Antibody variants against Thermoplasma Rpo4

The target is DNA-directed RNA polymerase subunit Rpo4 from Thermoplasma: MTMEKKYISIPEVIDLLSNRENLTDLEKENLAYAEKFARIDPKAIKKVREDILSIVDMPEKALVKILDLKPETPGELTAILSTYGVMISDENLNALTDYLKKLRF

The starting antibody Fv, numbered sequentially along each chain (H: marks heavy residues, L: light, and target residues have no prefix): VH: EVQLVQSGAEVKKPGESLKISCKGSGYTFGSGNIGWVRQMPGKGLEWMGIIYFVINDARYSPSFQGQVTISADKSITTAYLQWSSLKASDTAMYYCAREKLGIRGFRIYWGQGTLVTVSS VL: DIVMTQTPLSSPVTLGQPASISCRSSQSLVFFNGDNGLSWLQQRPGQPPRLLIYIASDRFSGVPDRFSGSGAGTDFTLKISRVEAEDVGVYYCMQNLKYPITFGGGTKVEIK

In silico complex, binder last:
């Protein structure tokens, strides 16, 4: 798969590739991998991105990691956010955690 | 650009209910988080609580838990602060504020305030 | 709750002279990235508060350079190098590291 200089989450790979015709063999492999490991509904991914960013500003790399891993505890979320230097209050941390827990897939 | 416009001043009697509003506008912040701050006459600022529009959930400072209700209508980007039974001690200026913390630092935008006067 | 202690309560100042306001927190305000969750607000008479300084030392857009913030951990200072007439008002420190957000008691800056 050749994604030109962008960070893309697993659910976004599914969204990108599921609606295309004539996938290459490599693209078929990437779609199969993404479908196996996705933790967030690909159909909801654009809204999920917007909702997360409405609570706390973060770099794209941090956002992609959250979309891939769907952390459901404050500890897991803190581990991701601290890797990318994201400042978050304890209240916003808990609110974002609650949001992620409620996502259905 | 970002604007928070609050409902007008209120004069009430003890025991009456009240719901005041804060409408957010601006192309970037139409569905963000809104906090409420009380300022009693001649006194400082007190954080009351915050509403997260995306989960429709309010979180309260311990001093205000059970004393007020914070709510929102996401469809019109409006937050509310509500009392079921006002007391004279509720006389204050009430500000709404939109705050955002993250990798890009800190921003906070304030409403113009709503003066609530509760007198017997 | 994080208690914010602000001194002095009142700071009468001659025009053109400096003012210095102190804020002390009951616990460290350092985020895991090393920044301090301390802001300074100005409230002019009859107006809502406005942001002057965030992360202890960074001026918000449009704030004159006569305002400067310093400090780390639990001890913070706002300085106005030369007080002007429009600087009259009440100044608050504010922490947003932990909820509830808490404020200092305020310092009234006024012209002698």
């Amino acid at each position: 798969m050749t994604m030109e200089k962008k960070y893309i989450s697993i659910p976004e790979v599914i969204d990108l590739l599921s609606n295309r015709e004539n996938l290459t063999d490599l693209e078929k492999e990437n779609l199969a991998y993404a479908e196996k490991f996705a933790r967030i509904d690909p159909k909801a991914i654009k809204k999920v991105r917007e909702d997360i960013l409405s609570i706390v500003d973060m770099p794209e790399k941090a956002l992609v990691k959250i979309l891939d891993l769907k952390p459901e505890t404050p500890g897991e979320l803190t581990a991701i956010l601290s890797t990318y230097g994201v400042m978050i209050s304890d209240e916003n941390l808990n609110a974002l955690t609650d949001y992620l827990k409620k996502l259905r897939f | 650009e970002v604007q928070l416009v609050q409902s007008g001043a209120e004069v009430k009697k003890p025991g009456e209910s009240l719901k005041i509003s804060c409408k957010g506008s601006g192309y970037t912040f139409g569905s963000g988080n809104i906090g409420w701050v009380r300022q009693m006459p001649g006194k400082g600022l007190e954080w009351m609580g915050i509403i997260y529009f995306v989960i429709n959930d309010a979180r309260y400072s311990p001093s205000f838990q059970g004393q007020v209700t914070i709510s929102a209508d996401k469809s019109i980007t409006t937050a509310y602060l509500q009392w079921s039974s006002l007391k004279a001690s509720d006389t204050a200026m009430y500000y709404c504020a939109r705050e955002k913390l993250g990798i890009r630092g800190f921003r906070i935008y304030w409403g113009q305030g709503t003066l609530v006067t509760v007198s017997s | 709750d994080i208690v914010m202690t602000q001194t002095p309560l009142s700071s009468p100042v001659t025009l053109g002279q400096p003012a210095s306001i102190s804020c002390r927190s009951s616990q460290s305000l350092v985020f895991f990235n090393g920044d301090n969750g301390l802001s300074w607000l100005q409230q002019r008479p009859g107006q809502p508060p406005r942001l002057l300084i965030y992360i202890a030392s960074d001026r918000f857009s449009g704030v004159p350079d006569r305002f400067s913030g310093s400090g780390a951990g639990t001890d913070f200072t706002l300085k106005i190098s030369r007080v002007e007439a429009e600087d009259v008002g009440v100044y608050y420190c504010m922490q947003n590291l932990k909820y509830p957000i808490t404020f200092g008691g305020g310092t009234k800056v006024e012209i002698k």

All structures and binding effects here are computed rather than measured.

1. H:p.Gly102His would impair recognition of the target. True? True, predicted recognition is impaired. In CDR-H3, H:Gly102 grazes Val56, Asp57 and Met87, whereas the histidine variant cannot be placed reliably on the target. A ring may need room that glycine leaves free, but no contacts are available to confirm this. The starting design remains the incumbent.

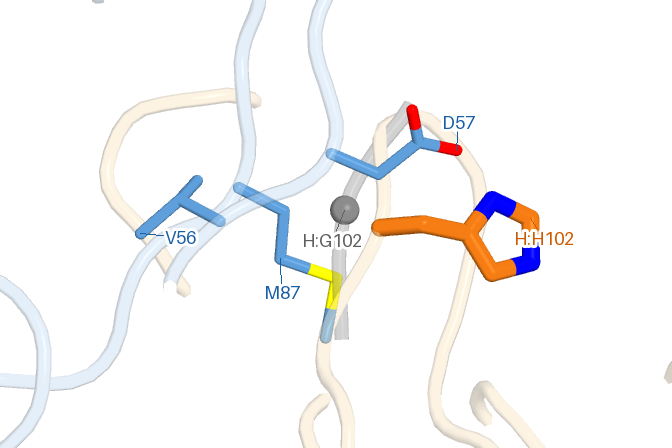
H:p.Gly102His beside Val56, Asp57 and Met87, with the old residue gray, the new one orange and the target blue. Each close-up shows one of several predicted models, with close polar atoms joined by dashes; the text goes by what most predictions agree on, which may be fewer bonds.

2. Does L:p.Phe31Ile give better affinity than the incumbent has? No, predicted affinity is poorer. L:Phe31 in CDR-L1 rests against Met87, and with isoleucine the binding arrangement becomes uncertain. Aromatic rings pair well with methionine sulfur, an interaction that a branched aliphatic side chain probably cannot replace. Phenylalanine stays.

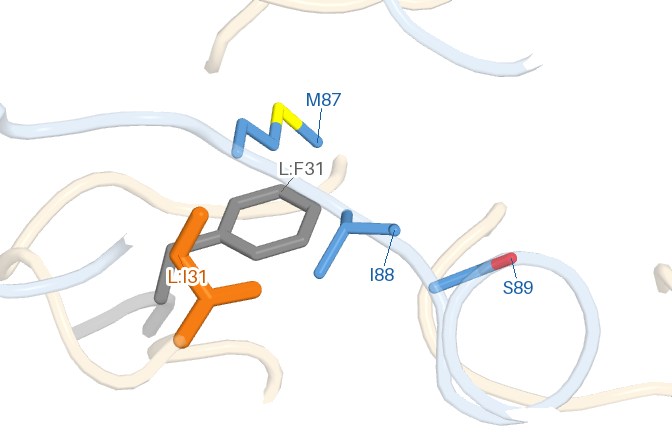
L:p.Phe31Ile with Met87, Ile88 and Ser89.

3. May I ask whether H:p.Tyr52Ile reduces the binder's hold on the target? Yes, the modelled hold is reduced. H:Tyr52 in CDR-H2 lies against Ile55, Glu91, Asn92 and Ala95, and hydrogen-bonds to the side chain and backbone of Asn92. The variant yields no dependable structure, but losing both ring and hydroxyl is a plausible cause. Tyrosine stays.

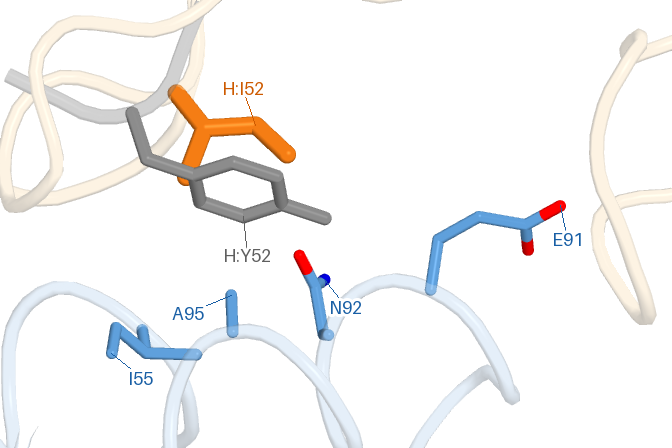
H:p.Tyr52Ile among Ile55, Glu91, Asn92 and Ala95.

4. Could you say whether the binder attaches better after L:p.Phe32Thr? Yes, it is predicted to attach better. L:Phe32 in CDR-L1 presses against Ser82, Gly85 and Val86, while threonine only brushes Ser82 and Val86. Reduced contact does not itself explain the gain, though a small polar residue may suit this junction of helix and loop. This variant becomes the incumbent.

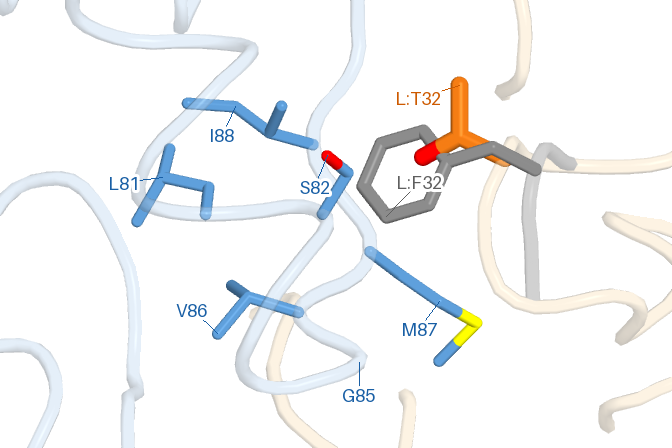
L:p.Phe32Thr near Ser82, Gly85 and Val86.

5. H:p.Glu99Gln would impair recognition. True? True, computed recognition suffers. H:Glu99 in CDR-H3 hydrogen-bonds to Asn92, but glutamine finds no lasting contact. H:Lys100 gains a salt bridge to Asp57 and H:Asp57 is no longer near the like-charged Asp98, yet H:Arg59 loses its packing with Glu91, as does L:Tyr99 with Ser89. The carboxylate may be the better acceptor for Asn92. Glutamate stays.

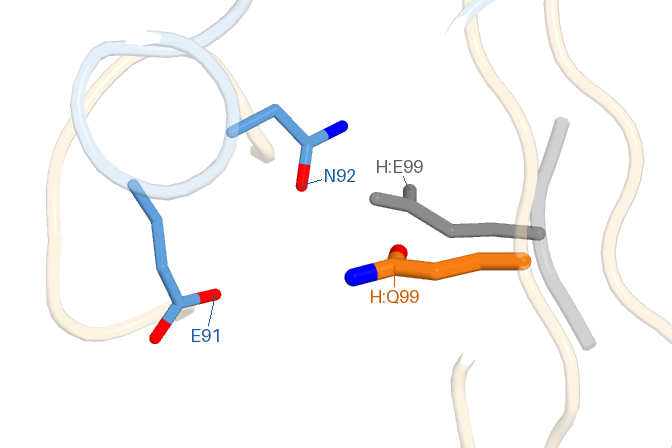
H:p.Glu99Gln beside Glu91 and Asn92.

6. Does H:p.Gly102Tyr improve on the incumbent's affinity? No, expected affinity is poorer. Tyrosine trades glycine's light contacts for packing against Asp57. H:Ile103 gains contact with Asp57 and Met58, while H:Lys100 loses its packing with Asp57. Taken with the histidine result, this suggests that the loop needs glycine's small size or flexibility. The incumbent stands.

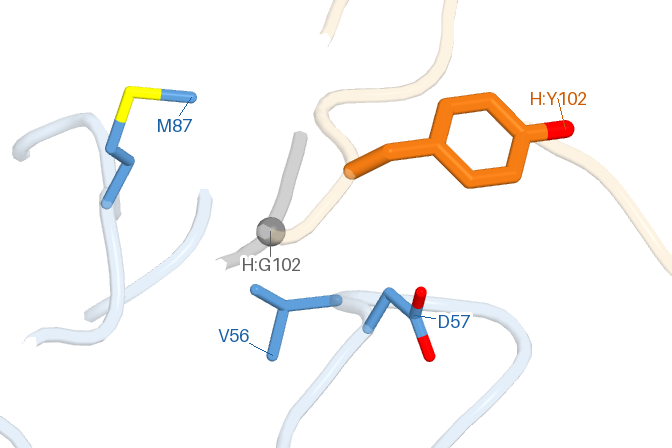
H:p.Gly102Tyr with Val56, Asp57 and Met87.

7. Might L:p.Leu97Thr loosen the binder's hold? No, the predicted hold is essentially unaffected. Either residue at this CDR-L3 position only skims Ser89 and Asp90. Elsewhere, H:Lys100 meets Val56 and H:Gly102 gains a backbone hydrogen bond with Met87, while L:Lys98 loses its packing with Asp90. The side chain seems to matter little, and leucine stays.

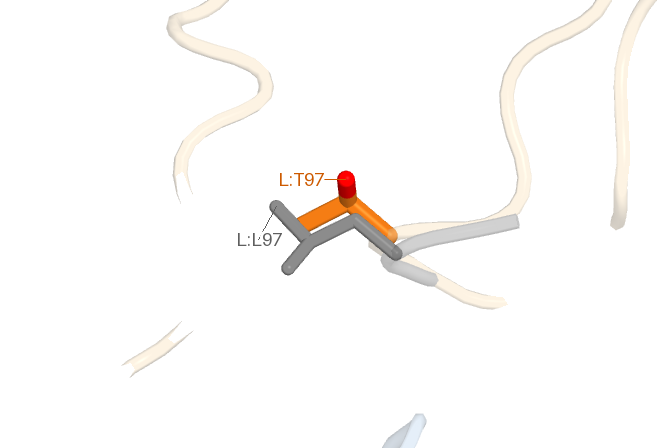
L:p.Leu97Thr, with no target residue near enough to draw.

8. Can you tell whether the binder attaches better after H:p.Gly32Arg with H:p.Arg98Tyr? No, it is modelled to attach less well. Both original residues lightly touch Ser54. The new arginine in CDR-H1 does no more than that, the tyrosine in CDR-H3 has no stable contact, and L:Tyr99 loses its packing with Ser89. Neither substitution can be blamed alone, and neither is kept.

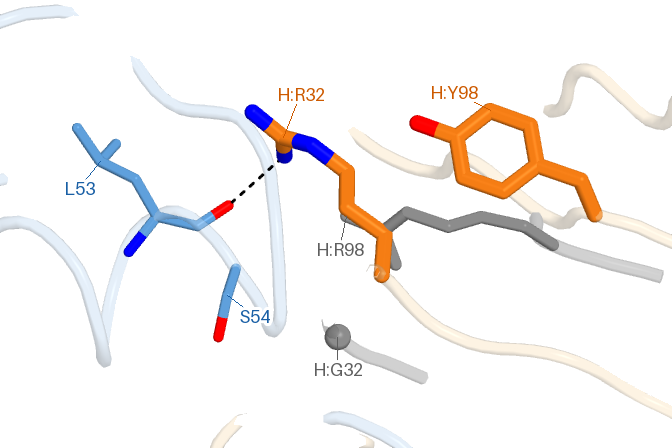
H:p.Gly32Arg and H:p.Arg98Tyr near Leu53 and Ser54.

9. H:p.Ile103His with L:p.Tyr99Ser would impair recognition. True? Not true; predicted recognition improves. In CDR-H3, H:Ile103 rests only on Pro59, whereas histidine also reaches Asp57, Met58 and Val86. It bonds backbone to backbone with Asp57 and hydrogen-bonds to the backbone of Met58, while H:Arg104 gains a salt bridge to Asp57. In CDR-L3, L:Ser99 gives up packing with Ser89 but keeps its backbone bond to Asp90 and adds a hydrogen bond to Glu91. Better polar pairing probably helps, though the credit cannot be divided. Both substitutions join the incumbent.

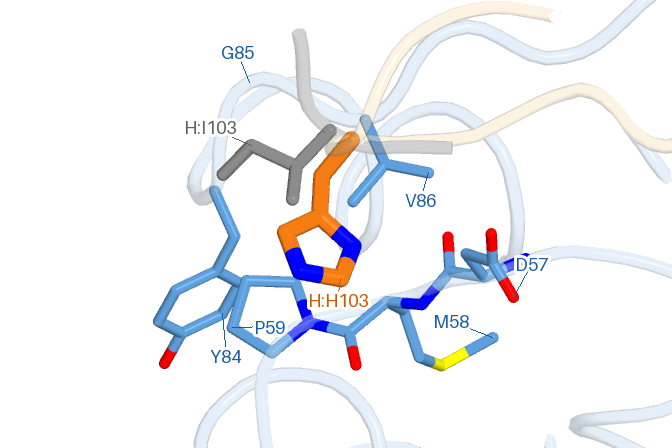
H:p.Ile103His among Asp57, Met58, Pro59 and Val86.

10. Does H:p.Tyr52Thr with H:p.His103Val give better affinity? No, computed affinity is far poorer. Of tyrosine's partners, threonine retains only Ala95. Valine still lies along Asp57, Met58 and Pro59 but loses Val86 and histidine's hydrogen bonds, and the H:Arg104 salt bridge disappears. New bonds from H:Gly32 to Ser54 and H:Asn33 to Asn92 apparently cannot compensate. The pair is dropped.

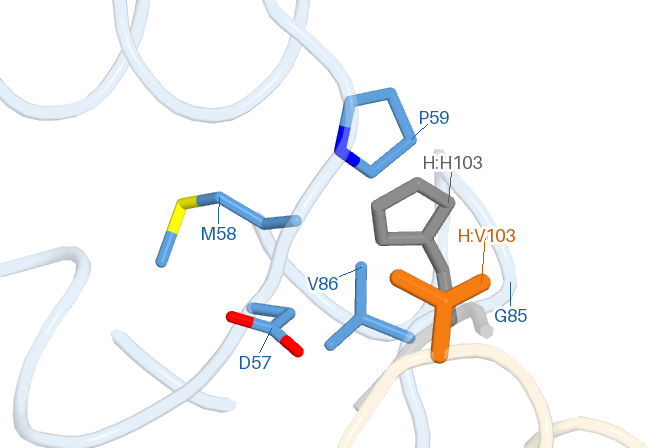
H:p.His103Val beside Asp57, Met58, Pro59 and Val86.

11. May I ask whether H:p.Arg104Thr weakens the hold? No, the modelled hold is about the same. This CDR-H3 residue exchanges its salt bridge with Asp57 for side-chain and backbone hydrogen bonds to the same partner. Neutral polar contacts seem to serve as well as charge here. The incumbent keeps arginine.

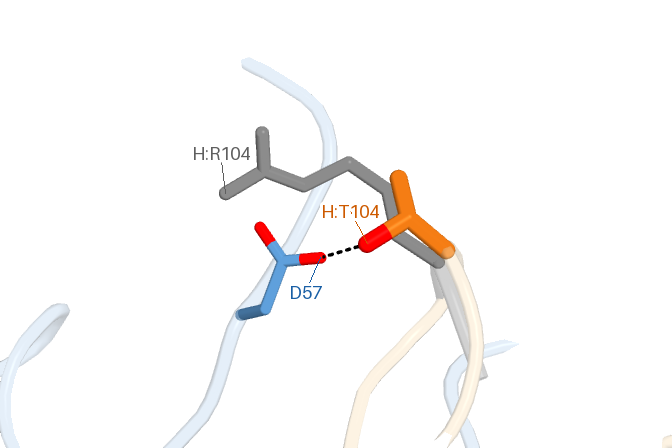
H:p.Arg104Thr next to Asp57.

12. Would you say the binder attaches better after H:p.Tyr52Asn with L:p.Asp35Phe? No, it is predicted to attach far less well. Asparagine merely grazes Ser54 and Ile55, giving up tyrosine's packing and its bond to Asn92. In CDR-L1, phenylalanine contacts Met87 as aspartate does. L:Thr32 gains a hydrogen bond to Ser82, but H:Leu101 loses its backbone bond with Asp57. The result fits earlier losses of tyrosine, although L:Phe35 is untested alone. Neither is kept.

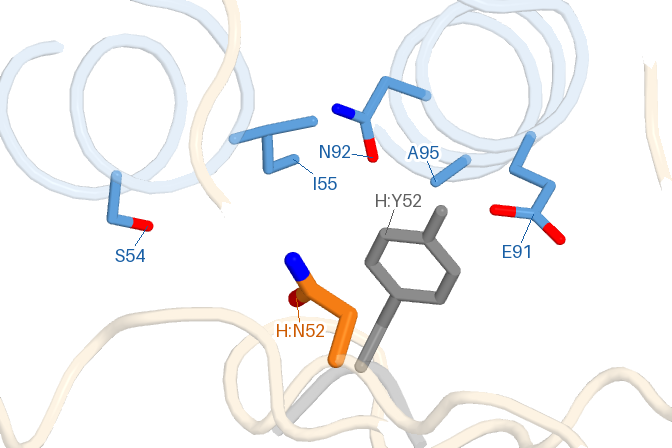
H:p.Tyr52Asn with Ser54, Ile55, Asn92 and Ala95.

13. L:p.Ser99Lys would impair recognition. True? True, predicted recognition is greatly impaired. Lysine still lies against Glu91 but lacks serine's hydrogen bonds to Asp90 and Glu91, and L:Leu97 loses its backbone bond with Asp90. H:Asn33 gains a bond to Ser54, and L:Asn33 meets Val86 and Met87. No salt bridge appears despite the acidic neighbours, so hydrogen-bond geometry probably matters more than charge. Serine stays.

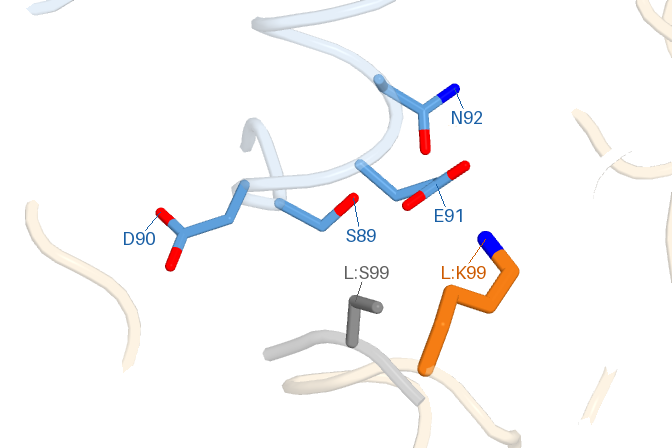
L:p.Ser99Lys beside Ser89, Asp90, Glu91 and Asn92.

14. Does H:p.Leu101Ile with H:p.Gly102Leu raise affinity above the incumbent's? No, expected affinity is poorer. H:Leu101 in CDR-H3 bonds backbone to backbone with Asp57 and sits against Met87, Ile88 and Ser89. Both replacements make only glancing contacts. H:His103 loses its pairing with the Asp57 backbone, though its own backbone still bonds to that residue, and H:Ile55 leaves Ala95. Branching at H:101, bulk at H:102 or both may distort the loop. The incumbent stands.

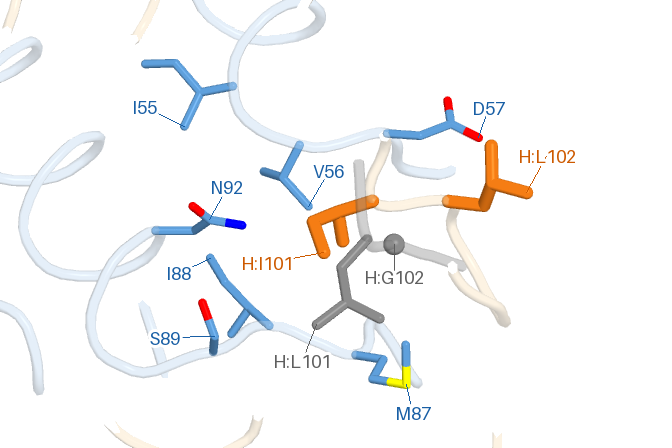
H:p.Leu101Ile and H:p.Gly102Leu near Asp57, Met87, Ile88 and Ser89.

15. Could you say whether the binder attaches better after H:p.Val54Phe with H:p.Leu101Ser? Yes, it is computed to attach better. In CDR-H2, phenylalanine keeps valine's partners, Asp51, Ile55 and Tyr99, perhaps covering them more fully. Serine pairs its backbone with those of Ile55 and Asp57, nestles against Val56 and Ile88, and hydrogen-bonds to Asn92 and the Ser89 backbone. H:Phe29 now meets Glu50 and Leu53, although H:His103 loses its Asp57 packing and Met58 bond. Either substitution or both may be responsible, and both are kept.

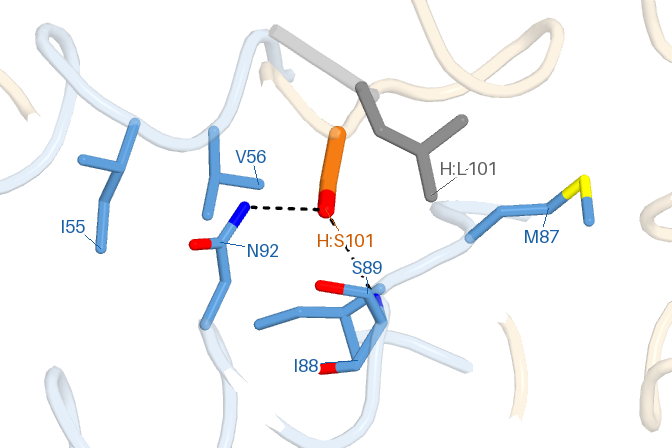
H:p.Leu101Ser among Ile55, Val56, Ile88, Ser89 and Asn92.

The best design carries H:p.Val54Phe, H:p.Leu101Ser, H:p.Ile103His, L:p.Phe32Thr and L:p.Tyr99Ser. Its interface is modelled with confidence, and it is predicted to bind far better than the start.

Its sequence: VH: EVQLVQSGAEVKKPGESLKISCKGSGYTFGSGNIGWVRQMPGKGLEWMGIIYFFINDARYSPSFQGQVTISADKSITTAYLQWSSLKASDTAMYYCAREKSGHRGFRIYWGQGTLVTVSS VL: DIVMTQTPLSSPVTLGQPASISCRSSQSLVFTNGDNGLSWLQQRPGQPPRLLIYIASDRFSGVPDRFSGSGAGTDFTLKISRVEAEDVGVYYCMQNLKSPITFGGGTKVEIK

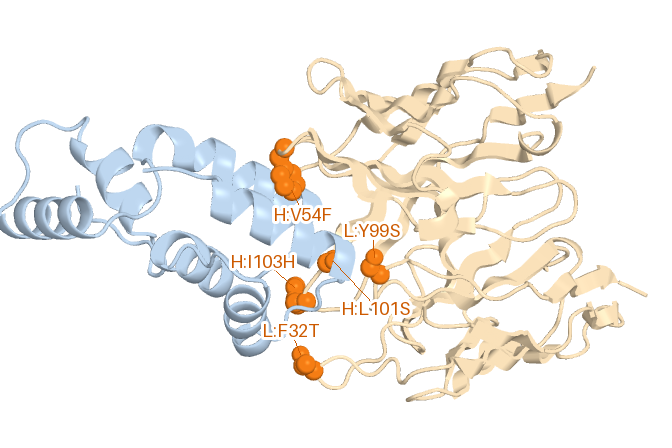
The final complex, with the target pale blue, the binder pale orange and side chains that differ from the start as orange spheres.

The predictions favor aromatic residues on Rpo4's hydrophobic patches: H:Tyr52 against Ile55 and Ala95, where it also bonds to Asn92, and L:Phe31 on Met87. Along the target's loops they favor hydrogen bonding and little bulk, with H:Glu99 reaching Ser89 and nearby Asn92, glycine at H:102, L:Thr32 by Ser82, and L:Ser99 at Asp90 and Glu91. H:Phe54, H:Ser101 and H:His103 fit this picture, although each is supported only by paired substitutions. L:97 and H:104 tolerate threonine. The predictions argue against replacing H:Tyr52 with smaller residues, removing the L:Phe31 ring, neutralizing H:Glu99, enlarging H:Gly102, or placing lysine at L:99 merely because the nearby surface is acidic.